What a bacterial nucleotidyltransferase domain asks of a two-helix binder

The target is a bacterial protein described as a polymerase beta nucleotidyltransferase domain-containing protein. Domains of this family typically transfer a nucleotide onto another molecule. The chain used here may be only one domain of the full protein.

Target sequence: MDYTHTDGLTDKDRQQIREVFASFPQVKQAILYGSRALGRYHSGSDIDLTLILNKGSMLDLTALNQISEALDDLLLPYEIDLSIFEDIDNAELKEHINRVGVIFYN

The binder is a small helical protein of 86 residues, and it begins like this.

Starting binder: DELRRIRREIKRLKERLFEVRRAEKKIVHRIRREMLAEVPDDDEDALAKAKKIFREAMEVVRAEYREEMQILEDLEKEVIEELRRQ

This is the structural model for those sequences.
Amino acid sequence: MDYTHTDGLTDKDRQQIREVFASFPQVKQAILYGSRALGRYHSGSDIDLTLILNKGSMLDLTALNQISEALDDLLLPYEIDLSIFEDIDNAELKEHINRVGVIFYN
Amino acid sequence: DELRRIRREIKRLKERLFEVRRAEKKIVHRIRREMLAEVPDDDEDALAKAKKIFREAMEVVRAEYREEMQILEDLEKEVIEELRRQ
Repeated sequence: MDYTHTDGLTDKDRQQIREVFASFPQVKQAILYGSRALGRYHSGSDIDLTLILNKGSMLDLTALNQISEALDDLLLPYEIDLSIFEDIDNAELKEHINRVGVIFYN
Repeated sequence: DELRRIRREIKRLKERLFEVRRAEKKIVHRIRREMLAEVPDDDEDALAKAKKIFREAMEVVRAEYREEMQILEDLEKEVIEELRRQ
């Protein structure tokens, strides 16, 4: 599904985030969910992203922190809440993401 | 078995440290938003000062995380090496 631009981000910010993900070959996709995916955000809303990894790849806490630090270095006015989809223990959250998630990076 | 329990405790502490760092970042972001709400959009000097303060606060959070995580990773490495000898 093509990404619609209802997330409240500028084109520059969106592209910068995508470039961070492109620098980590373990990342196959990033899925946007939560209030920004639903168009129900406010100016202080977090950016909720969960990562789909390439087959056979894994990210430990060190690698996930490196991605988070690269995102922090963009100095954006939003917090990016980052997770790995396969590591999410909450089945209801996984189902929610499958239902309302939008491909942010592919 | 004592080494395996210690290894599990180290993993739990690493996860907790990661979450504490995430909470600290949220506080820094909230403070930045509050600072920027009081600054006119066209006051470039004030915006640059706010951005600098945010960068410095974030670097403190990151530096503390890296130092504490390195201690835990060094301990985990020692426990893993001892388990492999058994």

Structures and outcomes alike come from computation, not from experiment, so whether any of these designs really binds is unknown.

The site combines grease and negative charge. The target offers leucines L61, L64, L75 and L76, the polar N65, and the acids D46, E69, D72, D73, E79 and D81. The binder meets them with two helices. On helix 1, F18 rests on L61, L64 and N65, K25 pairs with D72, K26 pairs with D46, E79 and D81, H29 sits against E79, and R32 hydrogen-bonds to the backbone of L75 and L76. On helix 2, F54 covers L75, M58 lies against D72, R62 pairs with D73, and R66 pairs with E69. Each step below tries replacements on the best design so far, called the reference.

The first step makes two replacements on helix 2, K51R and Y65W. The variant's engagement with the target likely fades. In the reference, K51 has no steady contact with the target and Y65 lies against the target's N65. The variant has no reliably predicted placement, so its contacts can't explain the result. Perhaps the bulkier tryptophan fits poorly beside N65. The starting design remains the reference.

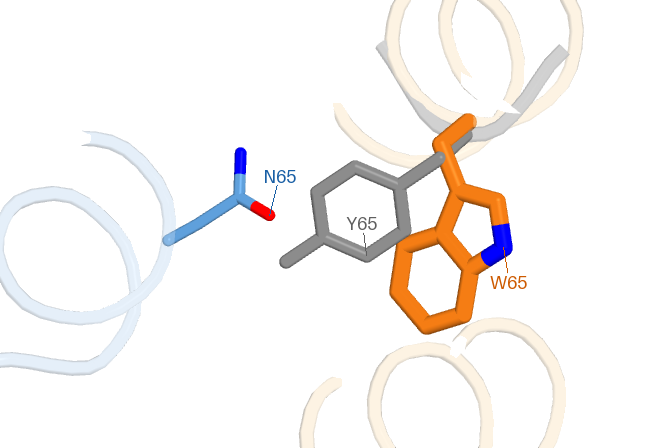
Y65W on the binder, laid onto the earlier design's pose, with the old side chain in gray, the new one in orange and the target's N65 in blue. Here and below, any dashes link polar atoms that lie close in one sampled model; the text follows the consensus of the predictions, so the two can differ.

Next come H29Y and R33M, both on helix 1. Built from the reference, this variant is predicted to be much the stronger binder. H29 touched only the target's E79, whereas Y29 reaches D72, Y78 and E79 and hydrogen-bonds to D72. M33 stays against G44, as R33 did, and R22 loses its salt bridge with D81. Tyrosine's larger ring and its hydroxyl probably help, though the two replacements were not separated. Both are carried forward in the new reference.

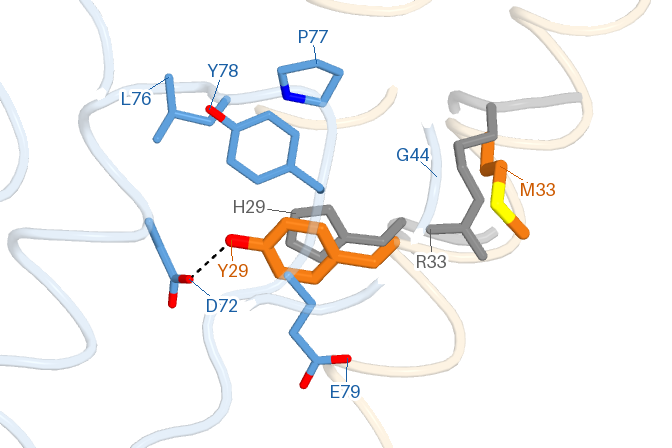
H29Y and R33M on the binder, with the target's G44, D72, L76, P77, Y78 and E79.

The third step places tyrosine at two positions, R32Y and F54Y. In this variant, recognition of the target is predicted to be poorer than in the reference. R32 had hydrogen-bonded to the backbone of both L75 and L76, while Y32 keeps only the bond to L75. Y54 still covers L75, and M33 moves from G44 to P77. A likely reason is that tyrosine lacks arginine's positive charge and long reach. The reference is unchanged.

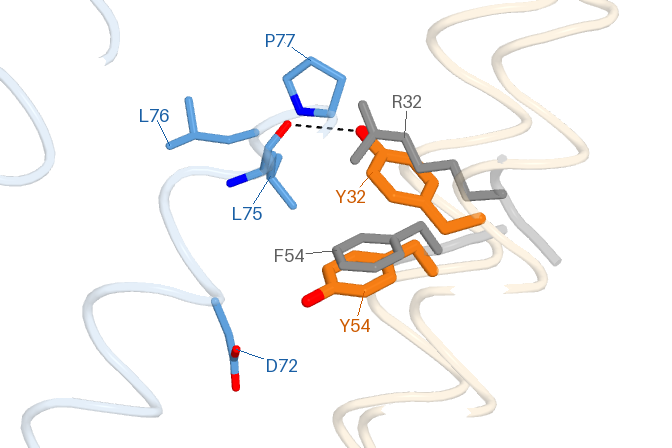
R32Y and F54Y on the binder, with the target's D72, L75, L76 and P77.

Three replacements on helix 2 follow: R55K, R62H and I80V, the last at the binder's own I80. With them, binding is predicted to improve. K55 now rests on the target's L75, which R55 only grazed. R62 had paired with D73 and hydrogen-bonded to the backbone of E69; H62 instead sits against E69 and D72 and hydrogen-bonds to D72. Binder residue 80 has no steady contact before or after, and R22 regains its salt bridge with D81. The gain may come from the new contacts with L75 and D72, but no single replacement can claim it. All three enter the reference.

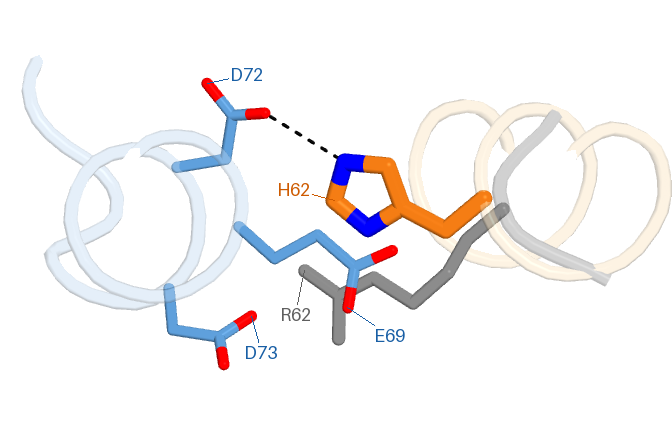
R62H on the binder, with the target's E69, D72 and D73.

Now K26H on helix 1 is paired with K51F on helix 2. Binding with K26H and K51F is expected to worsen by a wide margin. K26 had formed salt bridges with the target's D46 and E79, and K51 had rested on L75. No trustworthy pose emerges for the variant. Histidine is shorter than lysine and usually carries little positive charge, so it is probably a poorer partner for these acids. The reference stays.

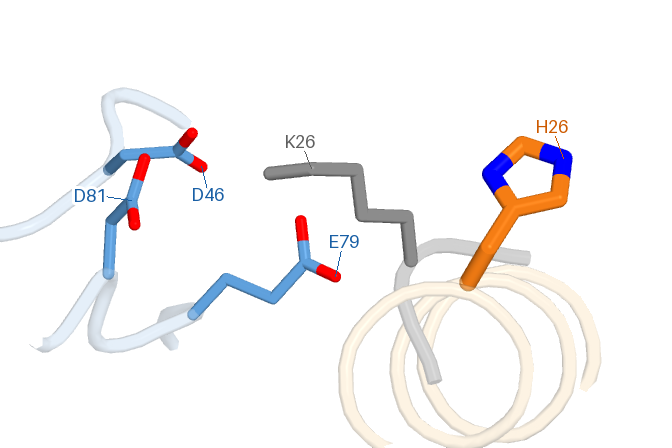
K26H on the binder, with the target's D46, E79 and D81.

The next pair is K51Y and M58L, both on helix 2. Applied to this binder, they are predicted to be strongly detrimental to binding the target. K51 had covered L75, which Y51 only brushes. L58 still lies against D72, as M58 did, but H62 no longer packs there. E73 gains a hydrogen bond to T62. The weakened cover over L75 may contribute, though the changes in contact look small for so large a drop. The reference holds.

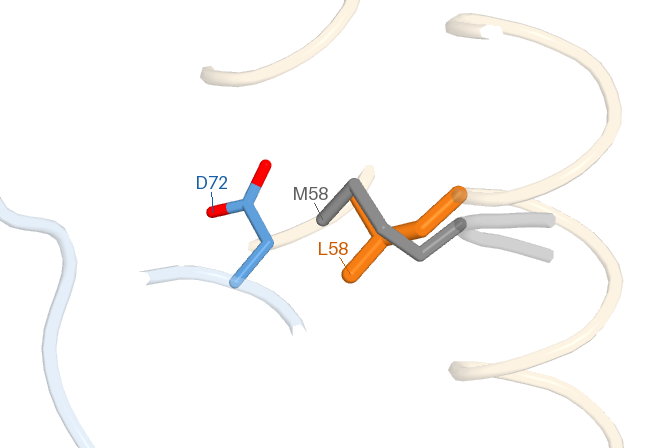
M58L on the binder, with the target's D72.

Y29I and M58N are tried together, one on each helix. The variant's engagement with the target likely fades, and by a lot. Y29 had touched D72, Y78 and E79 and hydrogen-bonded to D72; I29 keeps only E79. N58 swaps methionine's packing on D72 for hydrogen bonds to the backbone of D72 and to D73, and K55 leaves L75. Isoleucine has neither an aromatic ring nor a hydroxyl, which probably costs contact here. The reference is kept.

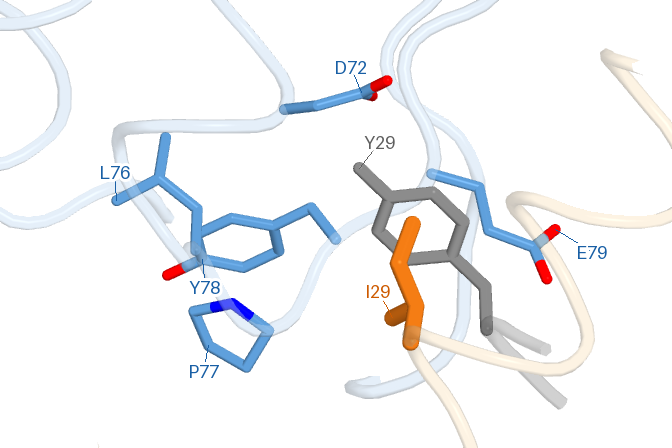
Y29I on the binder, with the target's D72, L76, P77, Y78 and E79.

Three positions change at once in R32H, K51Y and H62R, the last restoring the starting arginine. Built from the reference, this variant is predicted to be much the weaker binder. R32 had held the backbone of L75 and L76 and touched P77, K51 had covered L75, and H62 had hydrogen-bonded to D72. The variant's pose is too uncertain to read. Histidine's shorter reach at position 32 is one plausible cause among three changes. The reference does not move.

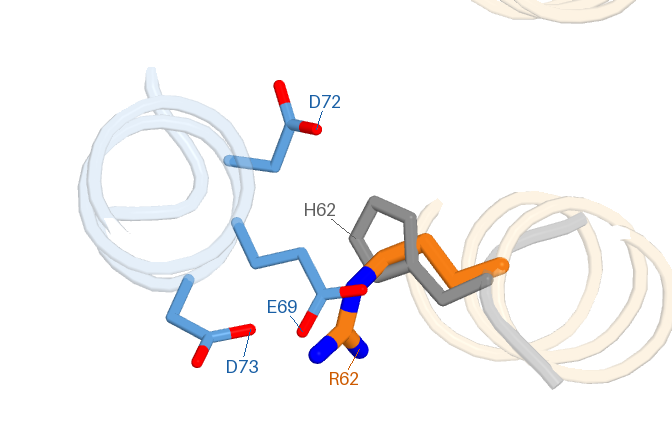
H62R on the binder, laid onto the earlier design's pose, with the target's E69, D72 and D73.

The ninth step replaces two phenylalanines, F18D on helix 1 and F54M on helix 2. In this variant, recognition of the target is predicted to be improved over the reference. F18 had packed on L61 and L64, and D18 has no steady contact. M54 still covers L75, as F54 did. The whole pose shifts: K25 gains hydrogen bonds to S68 and its backbone, while Y29 gives up D72. The new bonds to S68 may compensate for the lost packing, but the contacts don't say which replacement matters. Both join the reference.

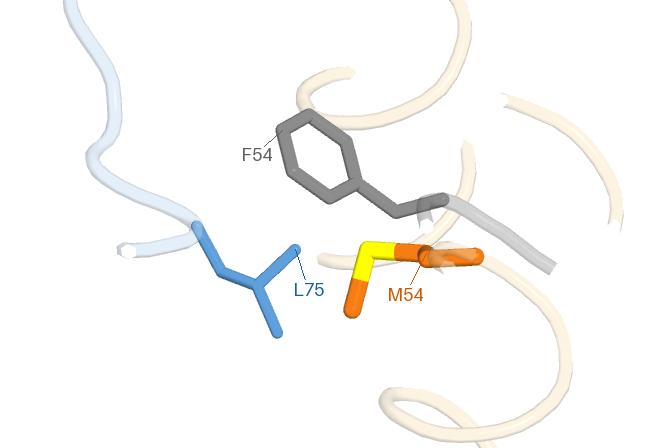
F54M on the binder, with the old binder laid onto the new pose and the target's L75.

K25R and I31T, both on helix 1, come next. It is these two whose consequences for binding are reported here: binding is predicted to worsen greatly. K25 had hydrogen-bonded to S68 and its backbone and paired with D72. R25 pairs with D72 and E79 but loses S68, and R32 loses its salt bridge with D72 as the pose shifts. Position 31 has no steady contact in either version. Arginine keeps the charge, so the bulkier head group may simply suit the spot by S68 less well. The reference remains in place.

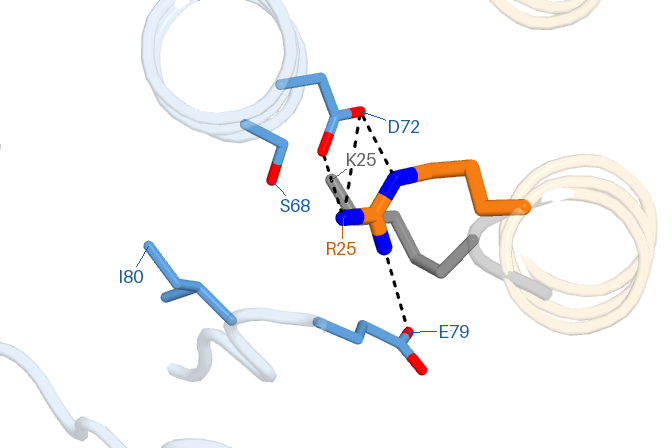
K25R on the binder, with the target's S68, D72, E79 and I80.

M35L on helix 1 and V60A on helix 2 both fall where the binder has no steady contact with the target. Binding with M35L and V60A is expected to worsen severely. The variant yields no dependable pose, and there are no earlier contacts to compare. Both replacements alter the size or shape of greasy side chains, so they may disturb how the helices pack together, but that is only a guess. The reference is untouched.

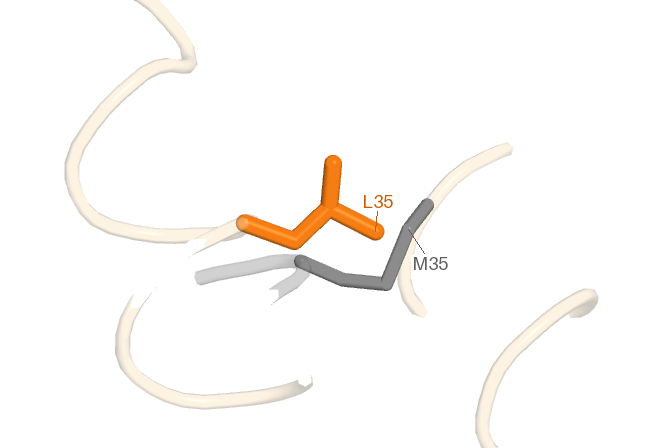
M35L on the binder, laid onto the earlier design's pose, with no target residue close enough to be drawn.

The following variant combines K25R, Y29W and R66F. Applied to this binder, the trio is predicted to be strongly detrimental to binding the target. R25 keeps the salt bridge with D72 but again loses S68. W29 holds Y78 and E79 and adds P77. R66 had paired with E69, while F66 turns to L61, T62 and N65. Extra packing evidently doesn't make up the difference, and the lost polar and charged contacts are a likely reason. The reference stands.

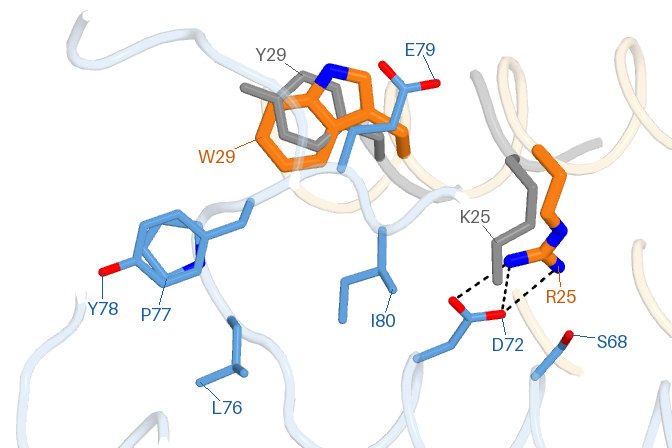
Y29W and K25R on the binder, with the target's S68, D72, L76, P77, Y78, E79 and I80.

R32M, M54L and Y65F are tested together. The variant's engagement with the target likely fades, again by a large margin. R32 had paired with D72, packed on L75 and hydrogen-bonded to the backbone of L76 and Y78; M32 keeps only L75. L54 hardly meets L75, whereas F65 gains N65 and Y29 regains D72. Uncharged methionine cannot replace arginine's salt bridge, which probably weighs heavily. The reference is retained.

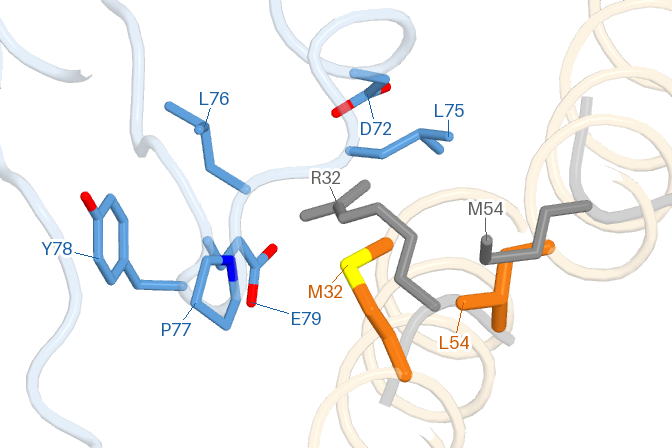
R32M and M54L on the binder, with the target's D72, L75, L76, P77, Y78 and E79.

K25R returns, now with M58T and Y65F. Built from the reference, this variant is predicted to be much the weaker binder. R25 abandons S68 and D72 for D81 and the backbone of I80. T58 merely skims D72, D73 and L75, where M58 had packed on D72. Residue 65 has no steady contact either way, and R66 loses its salt bridge with E69. Threonine's smaller side chain may leave the area around D72 poorly filled. The reference is the same as before.

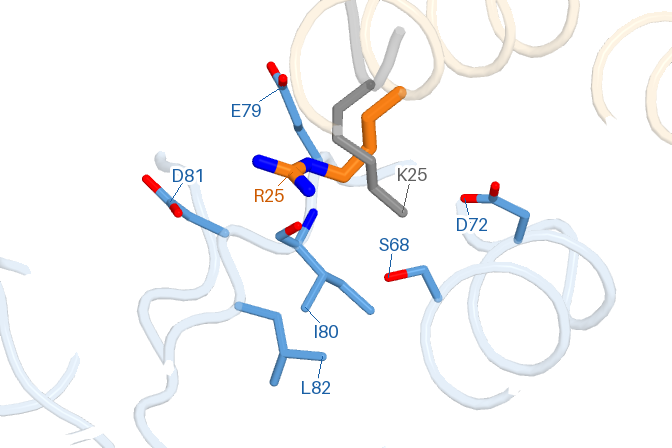
K25R on the binder, with the target's S68, D72, E79, I80, D81 and L82.

Two neighbors on helix 1 change in K26R and R32M. In this variant, recognition of the target is predicted to be far poorer than in the reference. K26 had paired with E79, and R32 had bridged D72, L75 and the backbone of L76 and Y78. With no confident placement, the new contacts stay unknown. K26R preserves the charge, so the loss of charge at position 32 is the more obvious suspect, though not an isolated one. The reference persists.

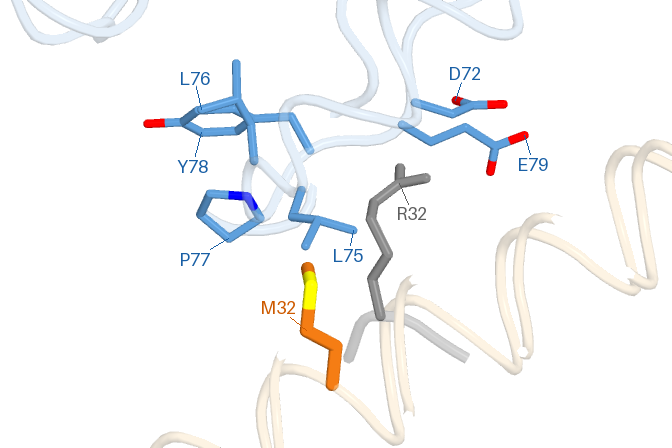
R32M on the binder, with the target's D72, L75, L76, P77, Y78 and E79.

R32F on helix 1 joins H62N on helix 2. It is this pair whose consequences for binding are reported here: binding is predicted to worsen markedly. F32 keeps the packing on L75 but loses the salt bridge with D72 and the hydrogen bonds to the backbone of L76 and Y78. N62 still hydrogen-bonds to D72 and touches E69. Phenylalanine can supply grease but no charge, which likely hurts beside D72. The reference carries on.

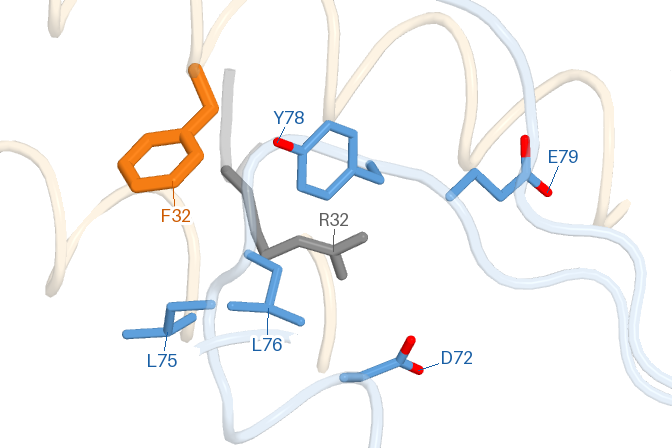
R32F on the binder, with the target's D72, L75, L76, Y78 and E79.

K26L, R66Y and E73Y remove three charged side chains together. Binding with K26L, R66Y and E73Y is expected to worsen drastically. K26 had paired with E79, R66 with E69, and E73 had packed on L61. The variant's pose can't be trusted, so its contacts offer no detail. Losing two positive charges that faced target acids is a reasonable explanation. The reference is not replaced.

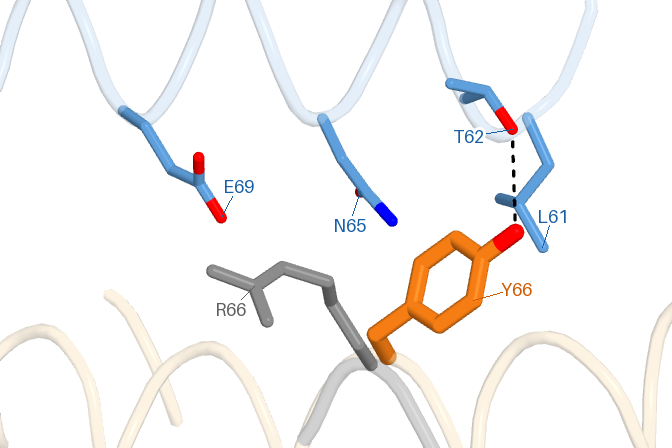
R66Y on the binder, with the target's L61, T62, N65 and E69.

The last step combines R22K, Y29F and R66S. Applied to this binder, these replacements are predicted to be strongly detrimental to binding the target. Position 22 has no steady contact before or after, and F29 touches Y78 and E79 just as Y29 did. S66, however, has no steady contact, where R66 had paired with E69. Serine is short and uncharged, so the missing salt bridge is the likeliest visible cause. The reference survives.

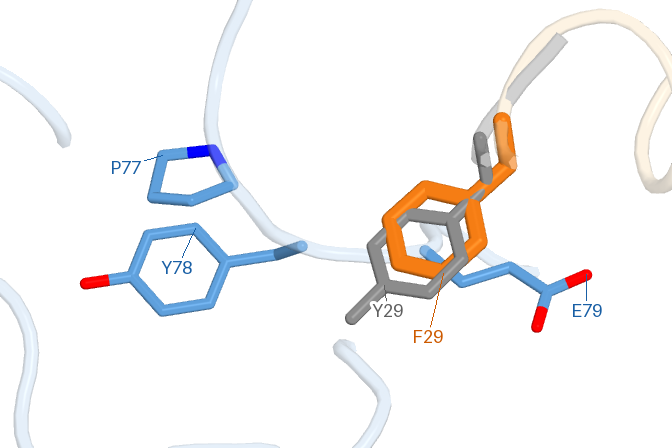
Y29F on the binder, with the target's P77, Y78 and E79.

The overall best is therefore the design from the ninth step, predicted to be far better than the start. It carries F18D, H29Y, R33M, F54M, R55K, R62H and I80V.

Final binder: DELRRIRREIKRLKERLDEVRRAEKKIVYRIRMEMLAEVPDDDEDALAKAKKIMKEAMEVVHAEYREEMQILEDLEKEVVEELRRQ

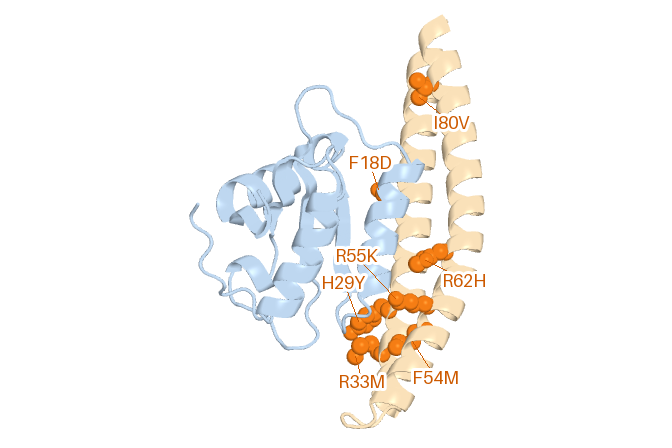
The whole final complex, with the target in pale blue, the binder in pale orange, and the side chains that differ from the start as orange spheres.

What does this target want from a binder? The predictions favor positive charge on helix 1, facing the acids. Lysine at 25, near S68 and D72, fares better than arginine in every variant that tried the swap. Lysine at 26 pairs with E79, and histidine, arginine and leucine all appear in weaker designs. Arginine at 32 does several jobs at once, reaching D72, L75 and the backbone of L76 and Y78; tyrosine, histidine, methionine and phenylalanine all come with losses. Tyrosine at 29 suits Y78 and E79, while isoleucine, tryptophan and phenylalanine accompany poorer results.

On helix 2, the predictions favor flexible side chains over L75: lysine at 51 and 55, and methionine at 54. Methionine at 58 and histidine at 62 suit the surface around D72, and arginine at 66 answers E69. What to avoid is trading these charged residues for greasy or short ones, even when packing seems to increase. Contact isn't everything, either: F18D gives up packing within an improved design, and M35L with V60A coincides with a large loss without touching the target.

Every step changed at least two residues, so these are patterns, not proofs about single positions. Testing the replacements one at a time would show which of them matter.